# Nanobody design against an HTH hxlR-type domain-containing protein

Target, an HTH hxlR-type domain-containing protein: MSQRHIDVSVLASEACPVSEVLDHVSGKWSIGILVAVAQGPVRFTELERSITGISRRMLTLKLRKLERDGLLVRTVHPVVPPKVEYTLTEMARELHTSLLELTDWAKRHGGNVAAAQAAYDHEHNG

Starting nanobody, numbered sequentially rather than by an antibody scheme: QVQLQESGGGLVQPGGSLRLSCAASGFTFSDYDMRWYRQAPGEEREFVAFIGPSGRWTNYADSVKGRFTISRDNGKNTLYLQMNSLKPEDTAVYFCVANAPGYPTSWGQGTQVTVSS

The structures and binding effects described here were predicted by computation, not measured.

## 1. N99S and T105L

The first candidate, N99S with T105L, was predicted to impair binding severely relative to the starting design. Both positions lay in the binder's CDR3, against a target strand. N99 had packed against the target's V73 and hydrogen-bonded to T75, while T105 had bonded to the backbone of R74 and V76. The candidate had no reliable pose, perhaps because serine has less reach and leucine lacks a hydroxyl.

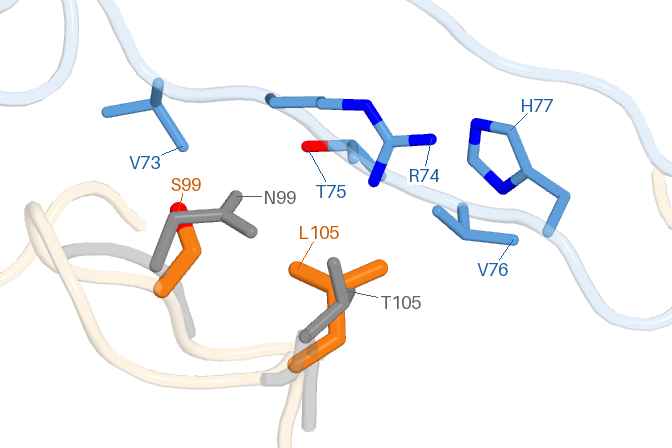
N99S and T105L beside target residues V73 to H77, with old side chains gray, new ones orange and the target's residues blue. These views use one predicted model apiece and draw its polar contacts as dashes; the text goes by what most predictions agree on, which may be fewer bonds.

## 2. D33Q and N99F

Combining D33Q with N99F underperformed the start by a wide margin in silico. D33, in CDR1, had only grazed the target's V73 and L88 to E90. Phenylalanine at 99 replaced a small amide with a ring unable to keep the hydrogen bond to target T75. That was a plausible cost, but no dependable complex emerged to confirm it.

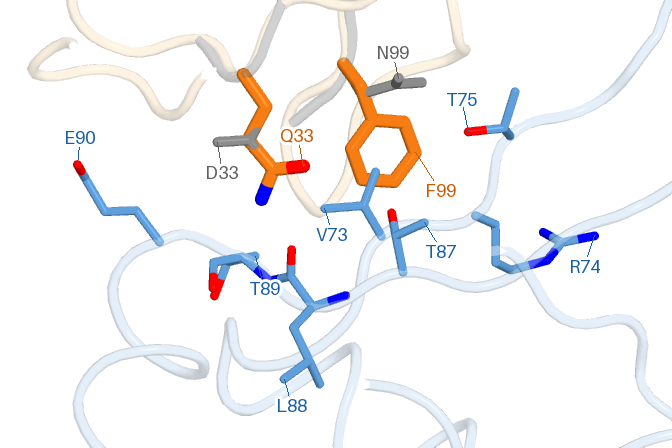
D33Q and N99F overlaid on the earlier pose, near target V73, T75 and E90.

## 3. S54N and P101I

S54N and P101I together were predicted to impair binding greatly. S54, in CDR2, had used both backbone and side chain to hydrogen-bond to the target's helical E90, and P101, in CDR3, had rested on target G70, V73 and T89. The candidate's placement was uncertain. Asparagine may have misfitted the serine's geometry, or losing proline may have loosened CDR3.

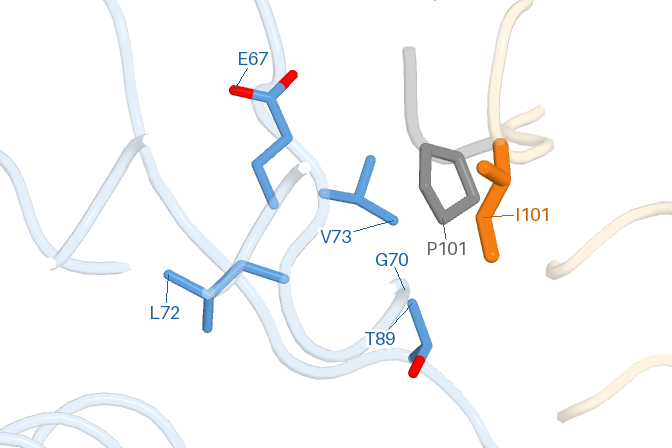
P101I near target G70, V73 and T89.

## 4. G102Y and T105K

With G102Y and T105K, the nanobody underperformed badly in silico. G102, in CDR3, had made only glancing contact with target E67, whereas T105 had been bonded to the target's strand backbone. A long, charged lysine seemed a poor substitute for that short hydroxyl, although without a trustworthy pose neither mutation could be singled out.

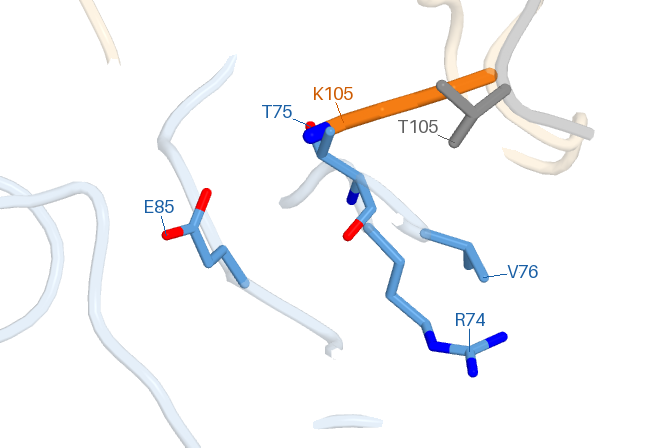
T105K placed on the earlier pose, beside target R74, T75 and V76.

## 5. F50K and W57V

A large impairment of binding was predicted for F50K plus W57V. Both removed CDR2 aromatics from a target helix: F50 had lain against its R93, and W57 across E90, R93 and E94. Flat rings can cover the hydrocarbon stems of such charged residues. Valine offers less surface and lysine could repel R93, which may explain why no convincing pose was found.

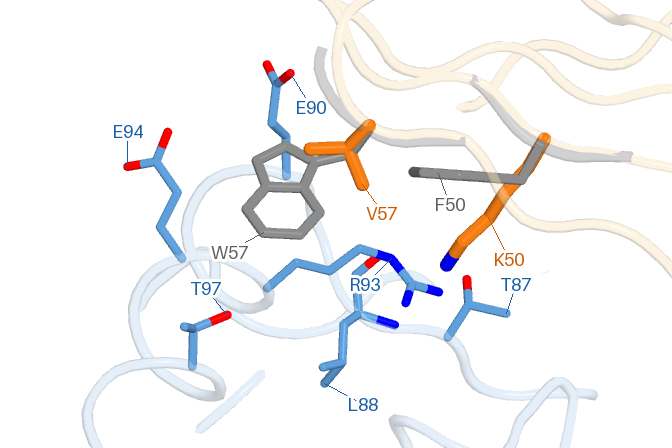
F50K and W57V superimposed on the earlier pose, facing target E90, R93 and E94.

## 6. G55S and W57Y

G55S with W57Y outperformed the start in silico, and this candidate became the running best. Y57 covered the target's E90, R93 and E94 as tryptophan had, and S55, like the glycine before it, only brushed E90. The unchanged contacts did not explain the gain. A smaller, more polar ring may have suited this charged surface, or serine may have steadied CDR2.

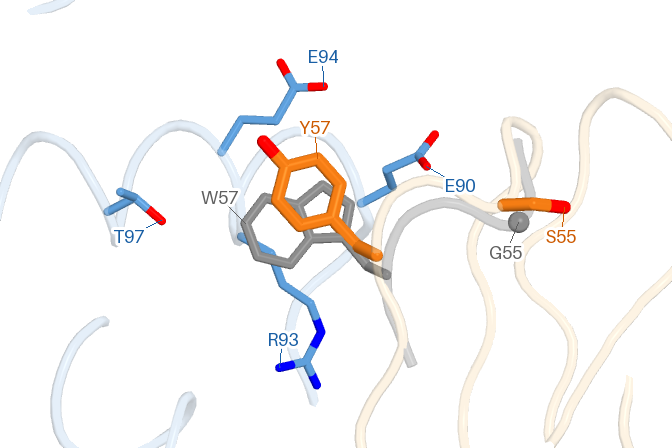
G55S and W57Y beside target E90, R93 and E94.

## 7. S54Y and Y57K

Adding S54Y and Y57K to the running best was predicted to impair binding sharply. The pair replaced the small serine bonded to target E90 with a bulky ring and removed the ring lying over the target helix. No reliable pose remained. Even with the target's glutamates nearby, a positive charge at 57 was not enough to make this combination work.

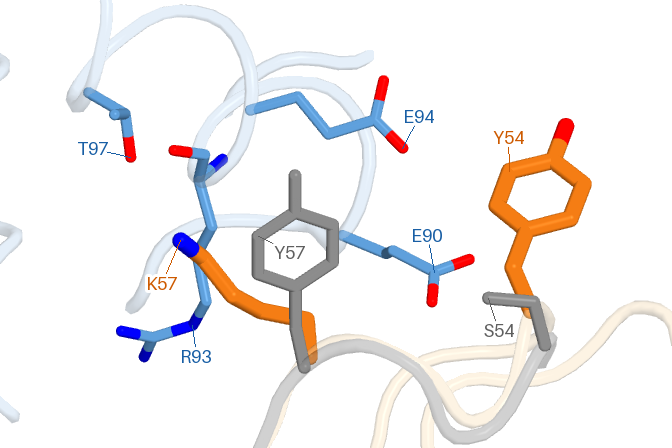
S54Y and Y57K laid onto the earlier pose, near target E90, R93 and E94.

## 8. R35S and G52H

The candidate carrying R35S and G52H heavily underperformed the running best in silico. R35, in CDR1, had hydrogen-bonded to T87 on a target strand, and G52, in CDR2, had just grazed target E90. The new complex was poorly defined. Serine was probably too short to reach T87, and histidine may have crowded the space left by glycine.

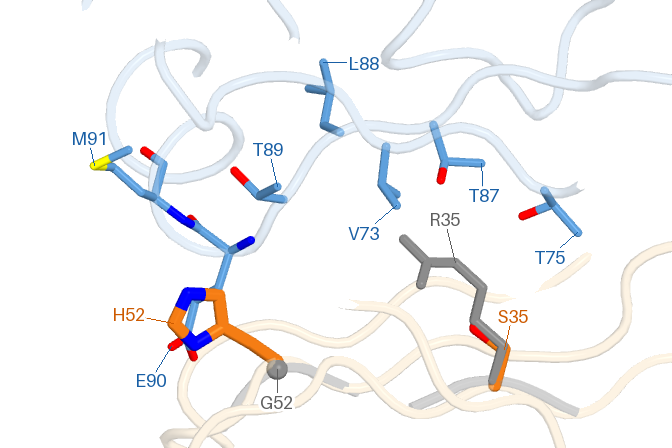
R35S and G52H overlaid on the earlier pose, near target T75, T87 and E90.

## 9. S55I and N99I

S55I paired with N99I was predicted to impair binding markedly. S55 had been peripheral, but in the running best N99 bonded to the target's T75 and R74 backbone while packing against V73. Isoleucine could offer packing without those side-chain hydrogen bonds. Their loss was a possible reason the candidate could not be placed with confidence.

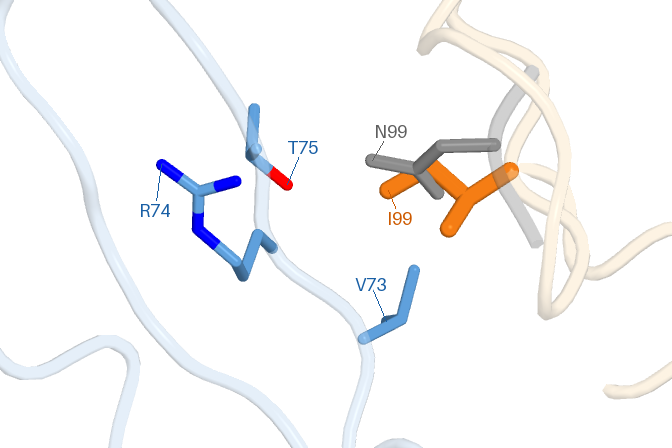
N99I set on the earlier pose, beside target V73, R74 and T75.

## 10. R35V and T105F

In silico, R35V with T105F underperformed by a long way. R35 had bonded to target T87, and T105 had bonded to the backbone of target R74 and V76 while packing against T75 and V76. Both replacements were nonpolar and no credible pose resulted, suggesting that hydrophobic surface could not stand in for polar contacts along these strands.

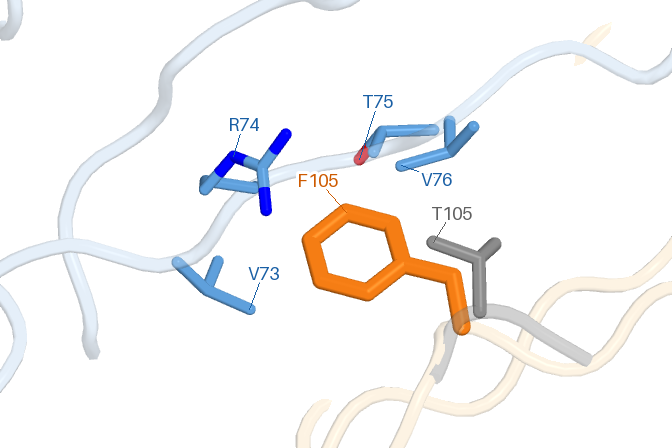
T105F superimposed on the earlier pose, against target R74, T75 and V76.

## 11. R35F and S54H

Binding was predicted to be much impaired by R35F and S54H. Phenylalanine could not reproduce the arginine's bond to target T87. Histidine can donate a hydrogen bond, but may have been too large for the serine's place beside target E90. The pose was too uncertain to separate these possibilities.

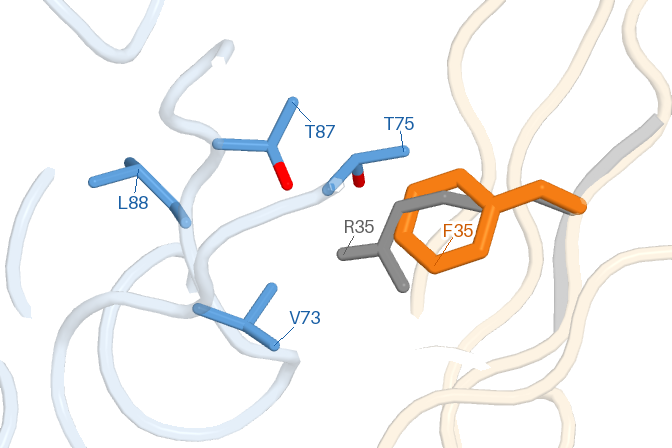
R35F laid onto the earlier pose, near target V73, T75 and T87.

## 12. R35H and P101E

R35H and P101E produced a candidate that underperformed severely in silico. Histidine has less reach than the arginine that had bonded to target T87. P101 had by now been packing against target E67 as well as G70, V73 and T89, so glutamate risked repulsion besides removing the rigid ring. No dependable pose was available to check either idea.

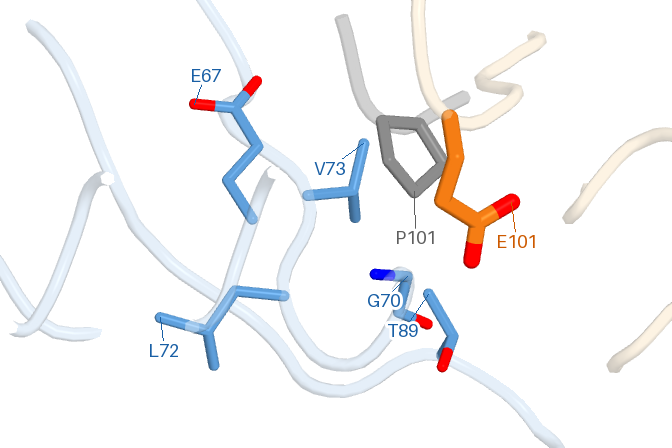
P101E overlaid on the earlier pose, near target E67, G70, V73 and T89.

## 13. R35F and G52A

The combination of R35F and G52A was predicted to impair binding substantially. This time the nanobody adopted a different pose. F35 packed against the target's V76 and P82 in place of the arginine's bond to T87, and A52 had no consistent contact where glycine had skimmed target E90. The new hydrophobic contacts apparently did not make up for leaving the original arrangement.

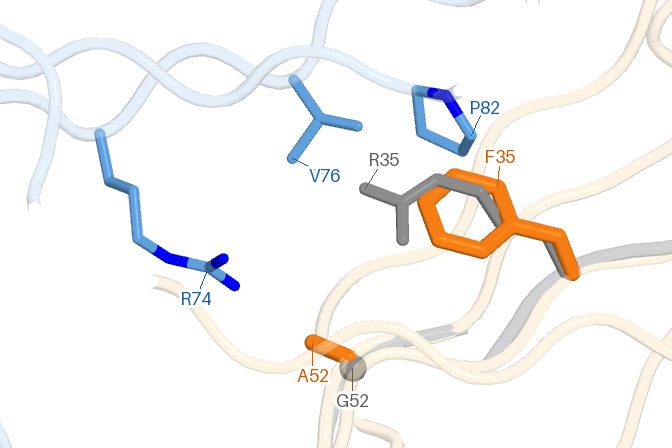
R35F and G52A with the old binder laid onto the new pose, near target R74, V76 and P82.

## 14. R35K and N59Q

R35K together with N59Q was predicted to improve binding, and both mutations joined G55S and W57Y in the running best. K35 kept the hydrogen bond to target T87, packed against it and also bonded to T75. Unlike the earlier replacements at 35, lysine preserved a long, positively charged donor.

In CDR2, N59 had simply rested against target R93. The longer Q59 kept that contact and hydrogen-bonded to both R93 and the backbone of G40, in a target loop. The added bonds plausibly outweighed the lost packing of binder P101 against target V73, though neither mutation was tried alone.

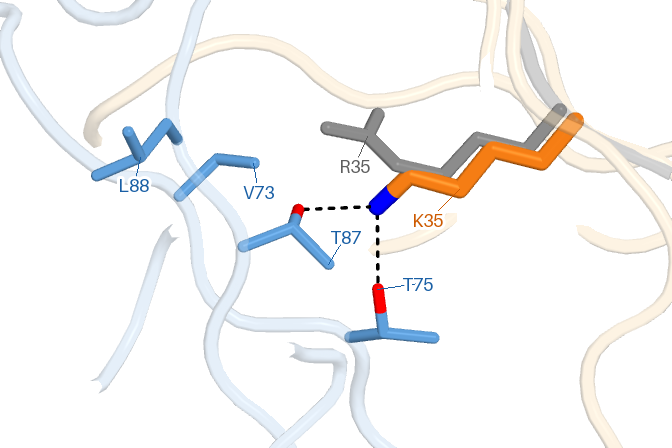
R35K among target V73, T75, T87 and L88.

## 15. P53A and N99D

Against the new running best, P53A with N99D underperformed drastically in silico. P53, in CDR2, had packed against target E90, and N99 had kept its contacts with target V73 and T75. Aspartate matches asparagine in size but is charged and lacks its side-chain donor. That change, or a more flexible CDR2, may have accounted for the absence of a reliable pose.

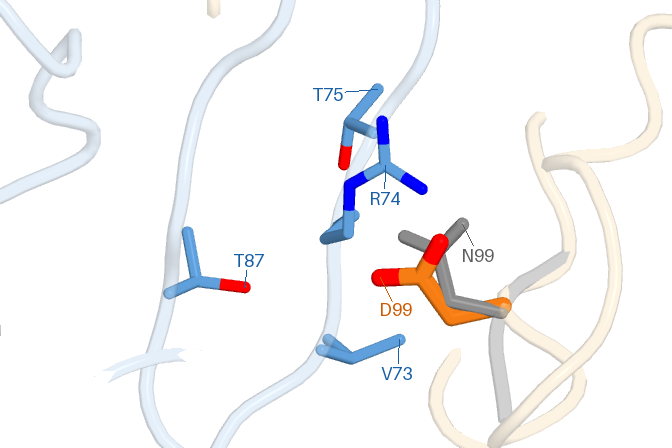
P53A's partner mutation N99D placed on the earlier pose, near target V73, R74 and T75.

## 16. P53Q and G102Y

P53Q and G102Y left predicted binding essentially unchanged and were not carried forward. Q53 traded the proline's packing against target E90 for a bond from its own backbone. G102 had bonded through its backbone to target E67, whereas Y102 packed against target R68 and bonded to that residue's backbone. Binder D33 also gained packing and a backbone contact with target E90, but brought two negative charges together.

These gains and losses may have cancelled. The tolerance of Y102 here pointed toward T105K as the problem in candidate 4, although the surrounding sequence differed.

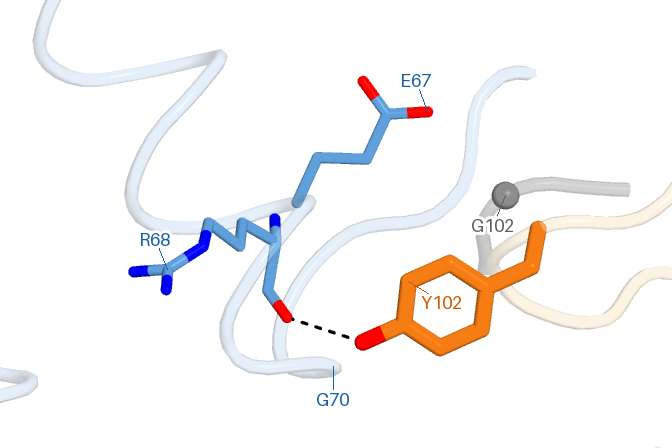
G102Y beside target E67, R68 and G70.

## 17. D31T and N99D

D31T plus N99D was predicted to impair binding greatly, and the running best stood. D31, in CDR1, had no persistent target contact, while N99 had engaged target V73 and T75. Again no credible pose emerged. Poor results with two different partners made N99D the likelier cause, though it was never isolated.

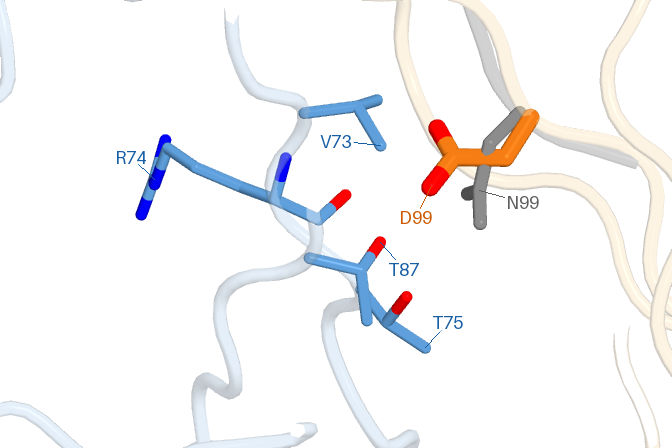
N99D overlaid on the earlier pose, near target V73, R74 and T75.

## The best design and what the target favored

Candidate 14, carrying R35K, G55S, W57Y and N59Q, was the overall best. It far outperformed the start in silico, with an interface predicted at moderate confidence.

Its sequence: QVQLQESGGGLVQPGGSLRLSCAASGFTFSDYDMKWYRQAPGEEREFVAFIGPSSRYTQYADSVKGRFTISRDNGKNTLYLQMNSLKPEDTAVYFCVANAPGYPTSWGQGTQVTVSS

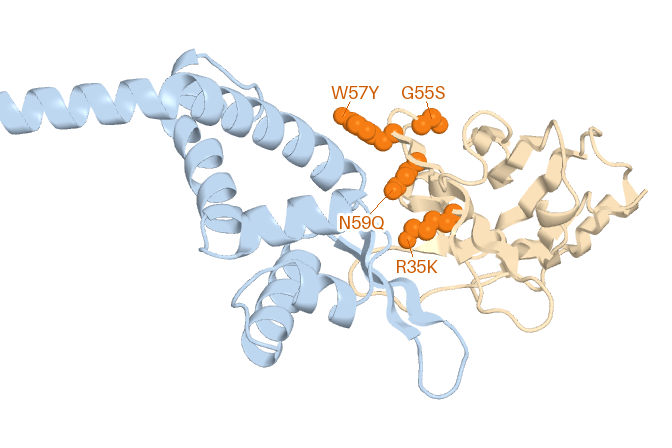
The final complex, with the target pale blue, the binder pale orange and side chains that differ from the start as orange spheres.

Along the target's strands, the predictions favored well-placed hydrogen-bonding groups: a long, positive binder K35 reaching T75 and T87, a neutral amide at N99, and a compact hydroxyl at T105. P101 rested on target G70 and T89. Framework residues, never mutated, extended the interface: Y37, R45 and W107 covered the target's T75 to P78 stretch, F47 met P41, and E44 formed a salt bridge with K83.

On the target helix bearing E90, R93 and E94, the predictions favored binder rings at 50 and 57, a small serine at 54 bonded to E90, and a glutamine at 59 linking R93 to G40. Binder R56 paired with target E94 throughout the successive best designs.

Because mutations always came in pairs, the cautions applied to combinations. The predictions disfavored candidates with shorter or nonpolar residues at binder position 35, larger ones at 52 or 54, nonaromatic ones at 50 or 57, or any of the tested replacements of N99, P101 and T105.